Replacements in a minibinder against a protein implicated in DNA repair

The target was the Protein Implicated in DNA repair function with RecA and MutS, from Gammaproteobacteria.

Target sequence: MLQVRAETLAVHSAVSEACVQEMSSGILALAGADIAIAVSGYAGPEGGEDGTPAGTVWFAWNFRGQTETKRMCFAGDCETVVAKAVRYALAALSEKLAHWQ

Starting binder: MEYIDLFDIMEEVESFEEFEKKIRELARRWAGEGHLFQLMVVDRKKRGRGERIRLIILLDRIAEELRREGR

Computed backbone of the complex, before any changes:
């Protein structure tokens, strides 16, 4: 089971750097993987209650415990935002794999 | 919370067009589940060199298309 601590959600939103870092670590351990990507975002139509715009997406790429994070804001409706986010995560993975392997 | 092993997707498809279509189908499904989404994508298993090269080629095509679109 992926574990984002209640403490993280109490201090940070689900769409945050801290949250995706914990998600990526959790799935890496659960799946027994070398590589995990966590993506958490507001697809819309609303953003976060804290004023974070719809389309805001946080990423974490975790390679054997070493994590890089990124925040993006994508335009478009819900389906477009999610599609852009997934493609962005995979495109960034391509570059990281070339340097990590 | 769901996760994907990219190798499983790669085994199901024979072309980049099929790979991209599969990714778009997954994205549509997740978008339909609400205004907050979370996604896990993993490579669960260490693969041989040839399999990793094929994955990188497929991912590079996605990256190239994003550059052309002005993402």
């Amino acid at each position: 089971m992926l574990q984002v601590r209640a403490e993280t959600l109490a201090v940070h939103s689900a769409v945050s750097e801290a949250c995706v870092q914990e998600m990526s670590s959790g799935i890496l351990a659960l799946a027994g993987a070398d590589i995990a990507i966590a993506v958490s975002g507001y697809a819309g139509p609303e953003g976060g209650e804290d004023g974070t715009p719809a389309g805001t997406v946080w990423f974490a790429w975790n390679f054997r415990g070493q994590t890089e994070t990124k925040r993006m804001c994508f335009a478009g409706d819900c389906e477009t935002v999610v599609a852009k986010a997934v493609r962005y995560a995979l495109a960034a993975l391509s570059e990281k794999l070339a340097h990590w392997q | 919370m769901e996760y994907i092993d990219l190798f499983d997707i790669m085994e199901e498809v024979e072309s980049f067009e099929e790979f991209e279509k599969k990714i778009r189908e997954l994205a549509r499904r997740w978008a339909g589940e609400g205004h907050l989404f979370q996604l896990m994508v993993v490579d669960r298993k260490k693969r041989g060199r040839g399999e990793r090269i094929r994955l990188i080629i497929l991912l590079d095509r996605i990256a190239e298309e994003l550059r052309r679109e002005g993402r």

All structures and binding effects described here were computed, and none was measured.

1. The first variant, R44V, replaced a binder loop arginine that lay against target Ala31. With this replacement, the binder was predicted to bind far less avidly. No reliable pose emerged, so I could only infer that a short, branched valine lacked the reach or polarity this loop needed.

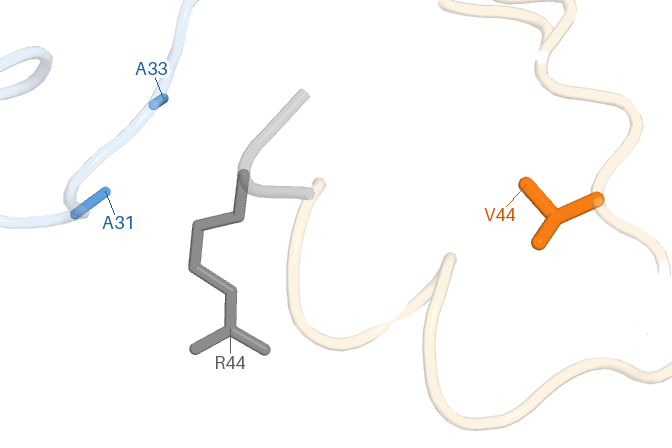
R44V overlaid on the earlier pose near target Ala31 and Ala33, with the old side chain gray, the new one orange and target residues blue. Each close-up shows one of several predicted models, with close polar atoms joined by dashes; the text goes by what most predictions agree on, which may be fewer bonds.

2. L55K changed a leucine in the binder's third helix that only grazed target Leu97. As a result, predicted affinity decreased. The lysine found no lasting partner, although binder Lys45 picked up target Asp34. Even a marginal hydrophobic contact may have been worth keeping.

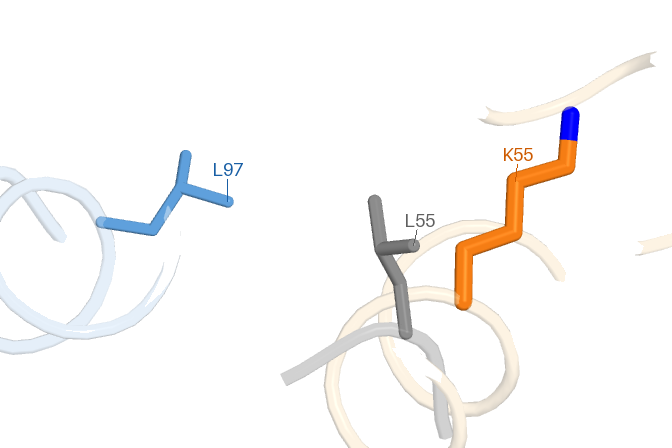
L55K beside target Leu97.

3. F37H altered the binder's strand, where Phe37 made a backbone hydrogen bond with target Gly41 and nestled among target Ala43, Val57, Val82 and Ala85. Modeling suggested much looser binding than for the starting design. The binder could not be placed with confidence, probably because the smaller, more polar histidine suited that hydrophobic pocket poorly.

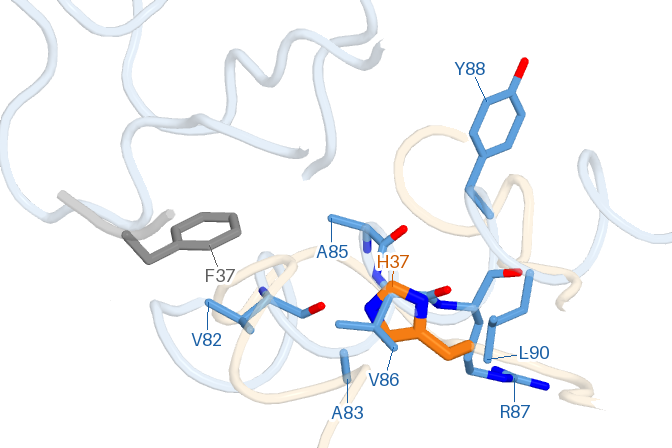
F37H overlaid on the earlier pose, with target Val82, Ala85, Val86 and their neighbors.

4. R44E and L66V changed the binder's loop contact with target Ala31 and a third-helix leucine resting on target Arg87. In this binder, the pair sharply reduced computed binding. There was no dependable pose to inspect, and either the charge reversal or the shorter helix side chain could have been responsible.

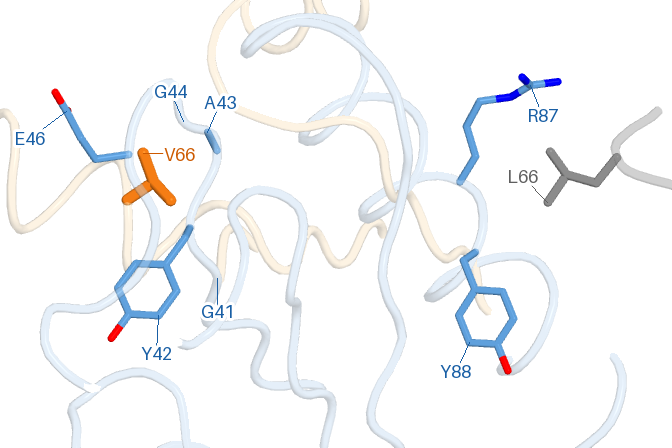
L66V overlaid on the earlier pose, with target residues including Tyr42, Arg87 and Tyr88.

5. L39P came with R71Q. Binder Leu39 paired its backbone with target Val39 and touched both that residue and target Val86, while the binder's terminal Arg71 had no regular partner. The prediction left the binder holding far less tightly, with no settled pose. Proline lacks the amide hydrogen used in strand pairing, which made it my main suspect, though it was not tested alone.

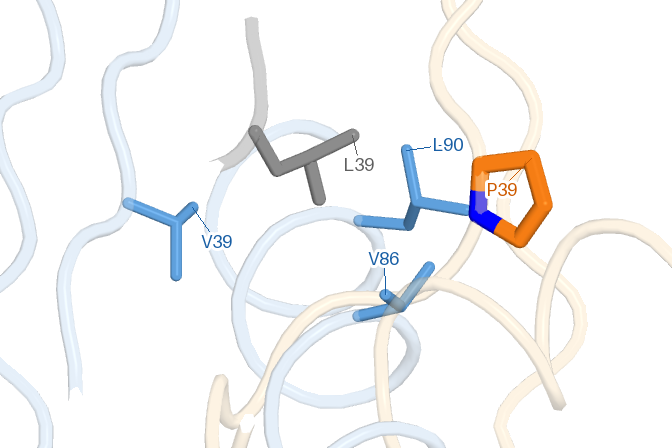
L39P overlaid on the earlier pose, with target Val39, Val86 and Leu90.

6. L36R and R44Y replaced a strand leucine lying against target Ala14 and Tyr42, and the loop arginine beside target Ala31. Due to these replacements, the modeled interaction was severely undermined. No convincing complex formed. A charge at a hydrophobic contact and a bulky ring in the loop were both plausible causes.

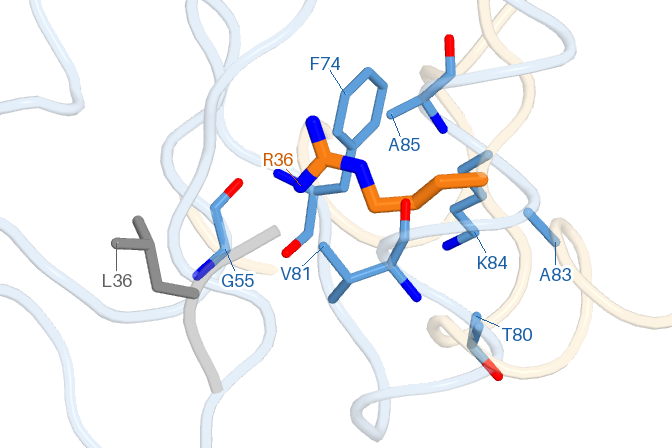
L36R overlaid on the earlier pose, with target residues including Phe74, Val81 and Lys84.

7. V41T changed a strand valine that met target Ile37 through both backbone hydrogen bonding and packing. With threonine, the binder was expected to bind much less avidly, and its placement became uncertain. The two side chains are nearly the same shape, so the likely cost was putting a hydroxyl in nonpolar surroundings.

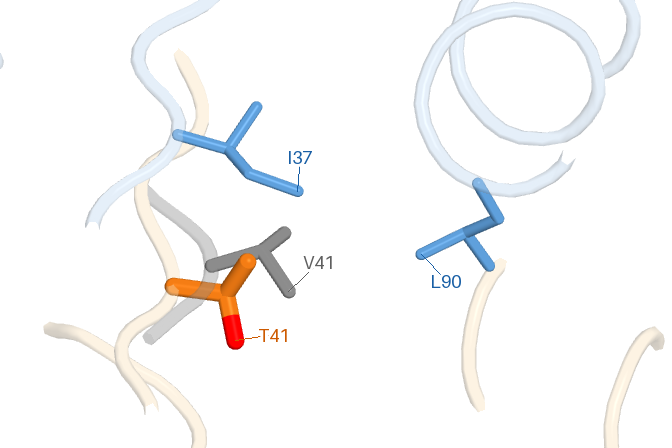
V41T with target Ile37 and Leu90.

8. V42Y and D43F changed the end of the binder's strand. Val42 had touched target Ile27 and Ala36, whereas Asp43 offered only backbone pairing with target Ile35. Predicted affinity increased greatly, and this became the best design so far, with both replacements carried forward. Binder Tyr42 kept the valine's contacts and added target Ala31 and Ala33. Binder Phe43 extended the backbone pairing to target Asp34 and settled against target Ile35, Leu93 and Leu97. Covering that hydrophobic patch with a ring in place of a carboxylate seemed favorable, but this variant could not apportion the credit.

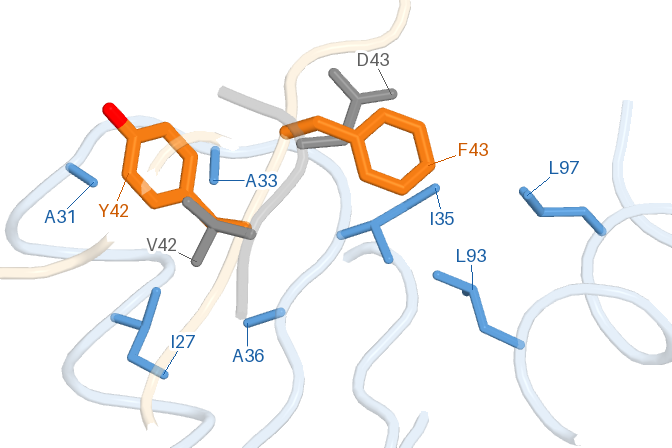
V42Y and D43F with target Ile27, Ala31, Ala33, Ile35, Ala36, Leu93 and Leu97.

9. E65A and L66Q altered the binder's third helix, where both old residues leaned on target Arg87 and Leu66 also reached target Tyr88 and Ala91. Modeling suggested far looser binding than for the best design so far, and gave no trustworthy pose. Losing either an acid near the arginine or the leucine's nonpolar surface might have explained it.

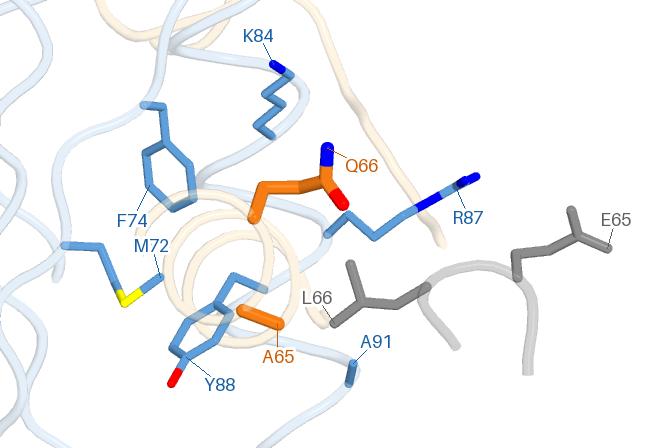
E65A and L66Q overlaid on the earlier pose, with target residues including Arg87, Tyr88 and Ala91.

10. F43L and E69P replaced the binder's ring against target Ile35, Leu93 and Leu97, and a third-helix glutamate salt-bridged to target Arg87. Together they greatly reduced predicted binding. Binder Leu43 kept the backbone pairing and the contact with target Ile35 but reached neither target leucine, and binder Pro69 lost the salt bridge. Both changes appeared to weaken the grip on the same target helix.

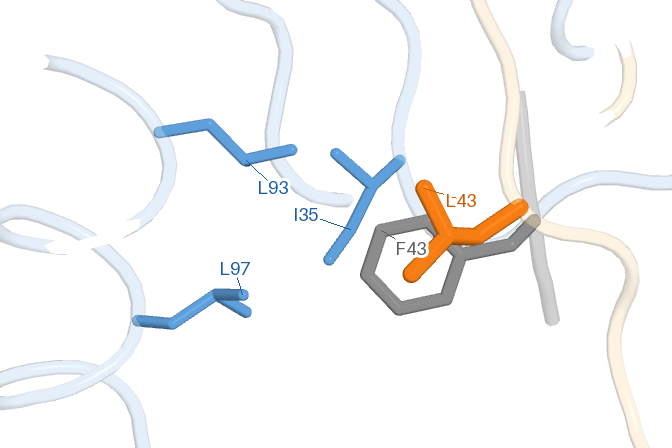
F43L with target Ile35, Leu93 and Leu97.

11. I23V shortened a second-helix residue touching target Val86 and Leu90, and L39Q changed the strand leucine paired with target Val39. The binder was predicted to hold much less tightly. No pose was reliable enough to read, though both replacements removed hydrophobic surface that had faced the target.

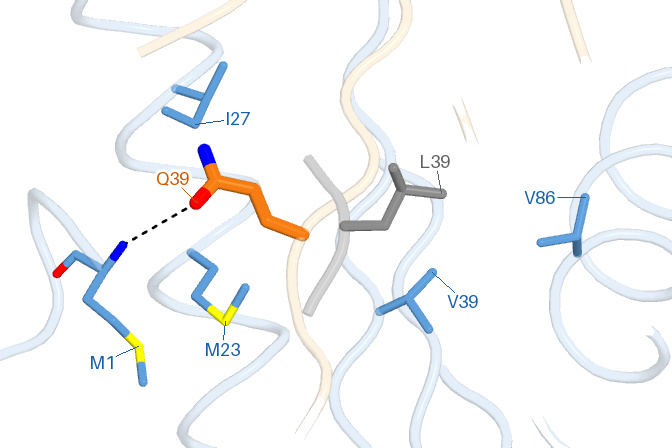
L39Q with target residues including Met23, Val39 and Val86.

12. Y42A removed the binder's ring lying across target Ile27, Ala31, Ala33 and Ala36. The computed interaction was reinforced, and Ala42 was carried forward with Phe43 in the best design so far. The alanine touched only target Ile27. Elsewhere, binder Tyr3 shifted from target Leu30 to Ala31, binder Leu6 gained target Leu90, and binder Arg29 formed a salt bridge with target Glu79, while some other contacts lapsed. A small side chain may have let the neighbors settle better. The tyrosine was evidently dispensable, which pointed to Phe43 as the likelier source of the earlier gain.

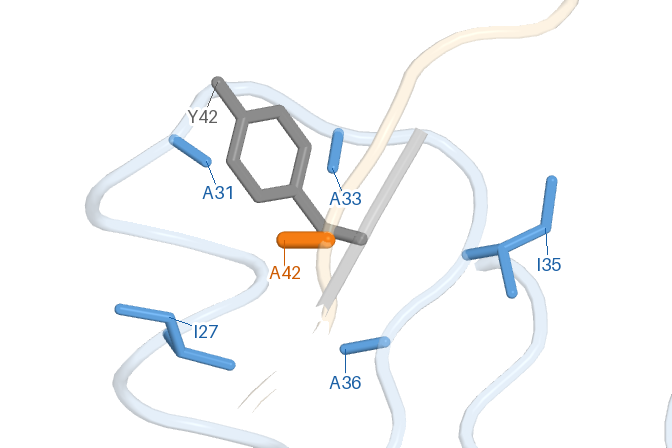
Y42A with target Ile27, Ala31, Ala33, Ile35 and Ala36.

13. R44K came with L59P. Binder Arg44 now hydrogen-bonded to the backbone of target Gly32, and Leu59, in the binder's third helix, sat against target Leu90, Leu93 and Ser94. With both replacements, the binder was expected to bind far less avidly. The pose shifted, the lysine merely brushed target Gly32 through Asp34, and the proline made no lasting contact. Proline could have distorted the helix, though the lost hydrogen bond may also have mattered.

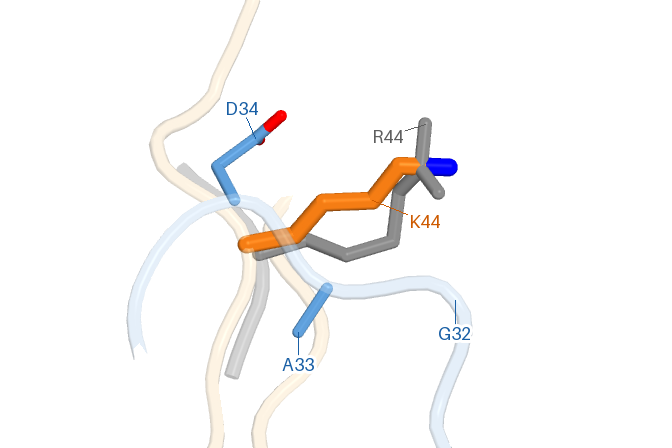
R44K with target Gly32, Ala33 and Asp34.

14. Y3H and L66V changed a binder loop tyrosine on target Ile27 and Ala31, and the helix leucine on target Arg87, Tyr88 and Ala91. As a result, computed affinity fell steeply. The histidine kept both partners, but the valine no longer reached target Tyr88. Binder Arg29 and Glu33 also lost target Glu79 and Tyr42, respectively. Valine's shorter reach and weaker helix preference may have contributed, but the local contacts hardly explained so large a drop.

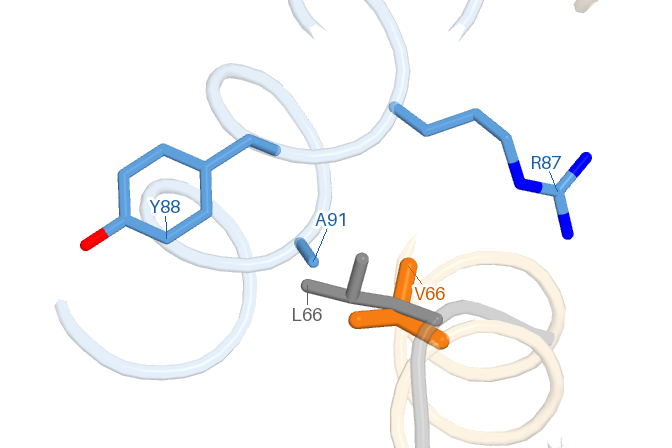
L66V with target Arg87, Tyr88 and Ala91.

15. L39Q, now alone, replaced the strand leucine paired with target Val39. The modeled complex suggested much looser binding than for the best design so far. The glutamine still touched that valine, but the backbone hydrogen bond was gone, and binder Arg24 lost target Ala83 and Val86 as nearby contacts rearranged. A polar amide at this hydrophobic site apparently unsettled the strand pairing itself.

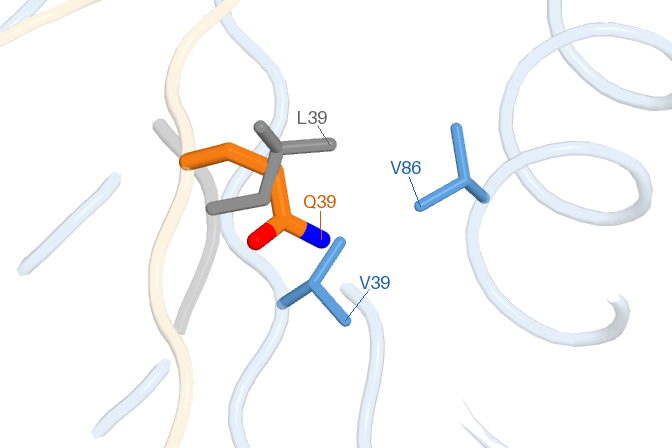
L39Q with target Val39 and Val86.

16. I56R changed a third-helix isoleucine that just skimmed target Gln101. In this binder, it reduced predicted binding. The arginine actually gained contacts, with target Leu97 and Ala98, so the contacts did not explain the result. Placing a charge against nonpolar residues may have cost more than the packing returned.

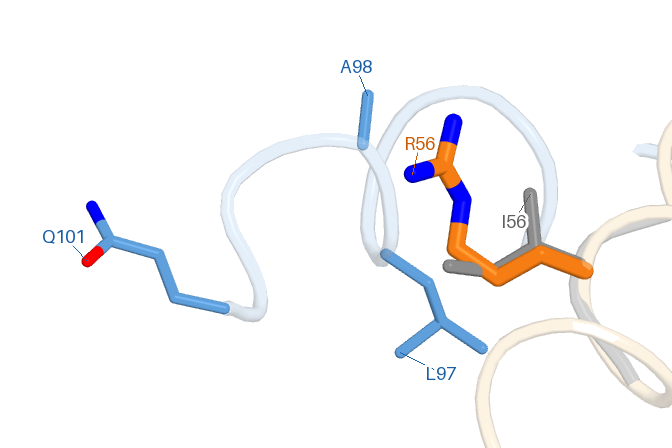
I56R with target Leu97, Ala98 and Gln101.

17. F37H was made again, with binder Phe37 now paired to target Gly41 and surrounded by target Tyr42, Ala43, Val57, Val81, Val82 and Ala85. The prediction left the binder holding far less tightly. The histidine lost the backbone bond and the entire pocket, touching only target Met23. This supported the inference that the pocket favored a large nonpolar ring.

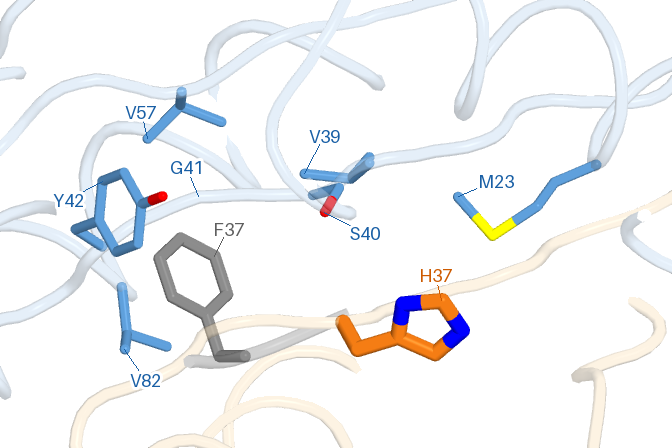
F37H with target residues including Met23, Gly41, Val57 and Val82.

18. Y3H was combined with H35G. Binder Tyr3 rested on target Ile27 and Ala31, while His35, in the binder loop before the strand, paired its backbone with target Ala43 and both touched and hydrogen-bonded to target Gly44. Due to the two replacements, the modeled interaction was undermined. Binder His3 retained its partners, and the glycine kept the backbone pairing but lost target Gly44. That loss and a more flexible loop were plausible causes, although Y3H was never tested separately.

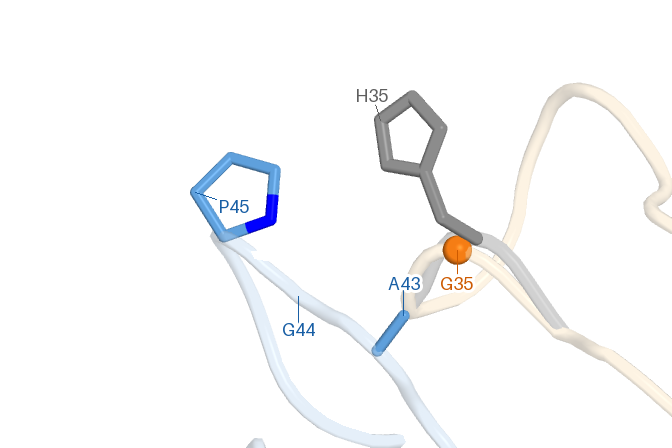
H35G with target Ala43, Gly44 and Pro45.

The best design overall was variant 12, which differed from the start by V42A and D43F. It was predicted to bind far better than the starting design, with a confidently modeled interface.

Final binder: MEYIDLFDIMEEVESFEEFEKKIRELARRWAGEGHLFQLMVAFRKKRGRGERIRLIILLDRIAEELRREGR

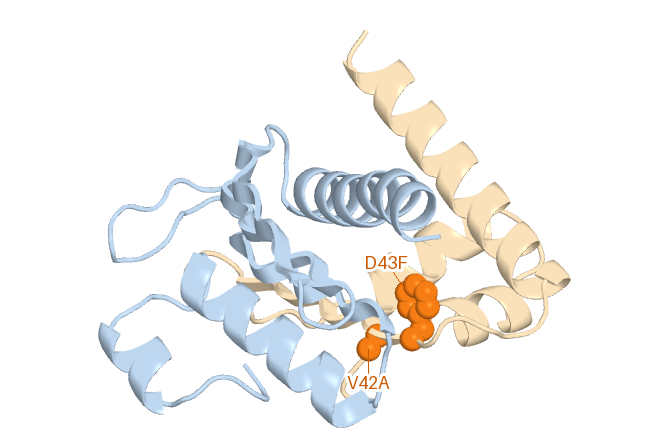
The final complex, with the target pale blue, the binder pale orange and the side chains of V42A and D43F as orange spheres.

The predictions favored a binder strand that paired its backbone with the target's, through binder positions 37, 39, 41 and 43, and carried a hydrophobic side chain at each. On the binder, that meant phenylalanine at 37 for the pocket around target Val57 and Val82, leucine at 39, valine at 41, and phenylalanine at 43 to reach target Ile35 and Leu93. At binder position 42, alanine did better than tyrosine despite touching less.

Around the strand, the favored design laid binder Ile23, Leu59 and Leu66 along the target helix bearing Arg87 and Leu90, with binder Glu20 and Glu69 countering that arginine's charge. It also kept Tyr3, His35 and Arg44 in the binder's loops, although most of the evidence for these helix and loop positions came from paired replacements. The predictions argued against polar side chains at the strand's hydrophobic sites and positive charges at binder positions 55 and 56, and, less directly, against proline in the strand or the third helix.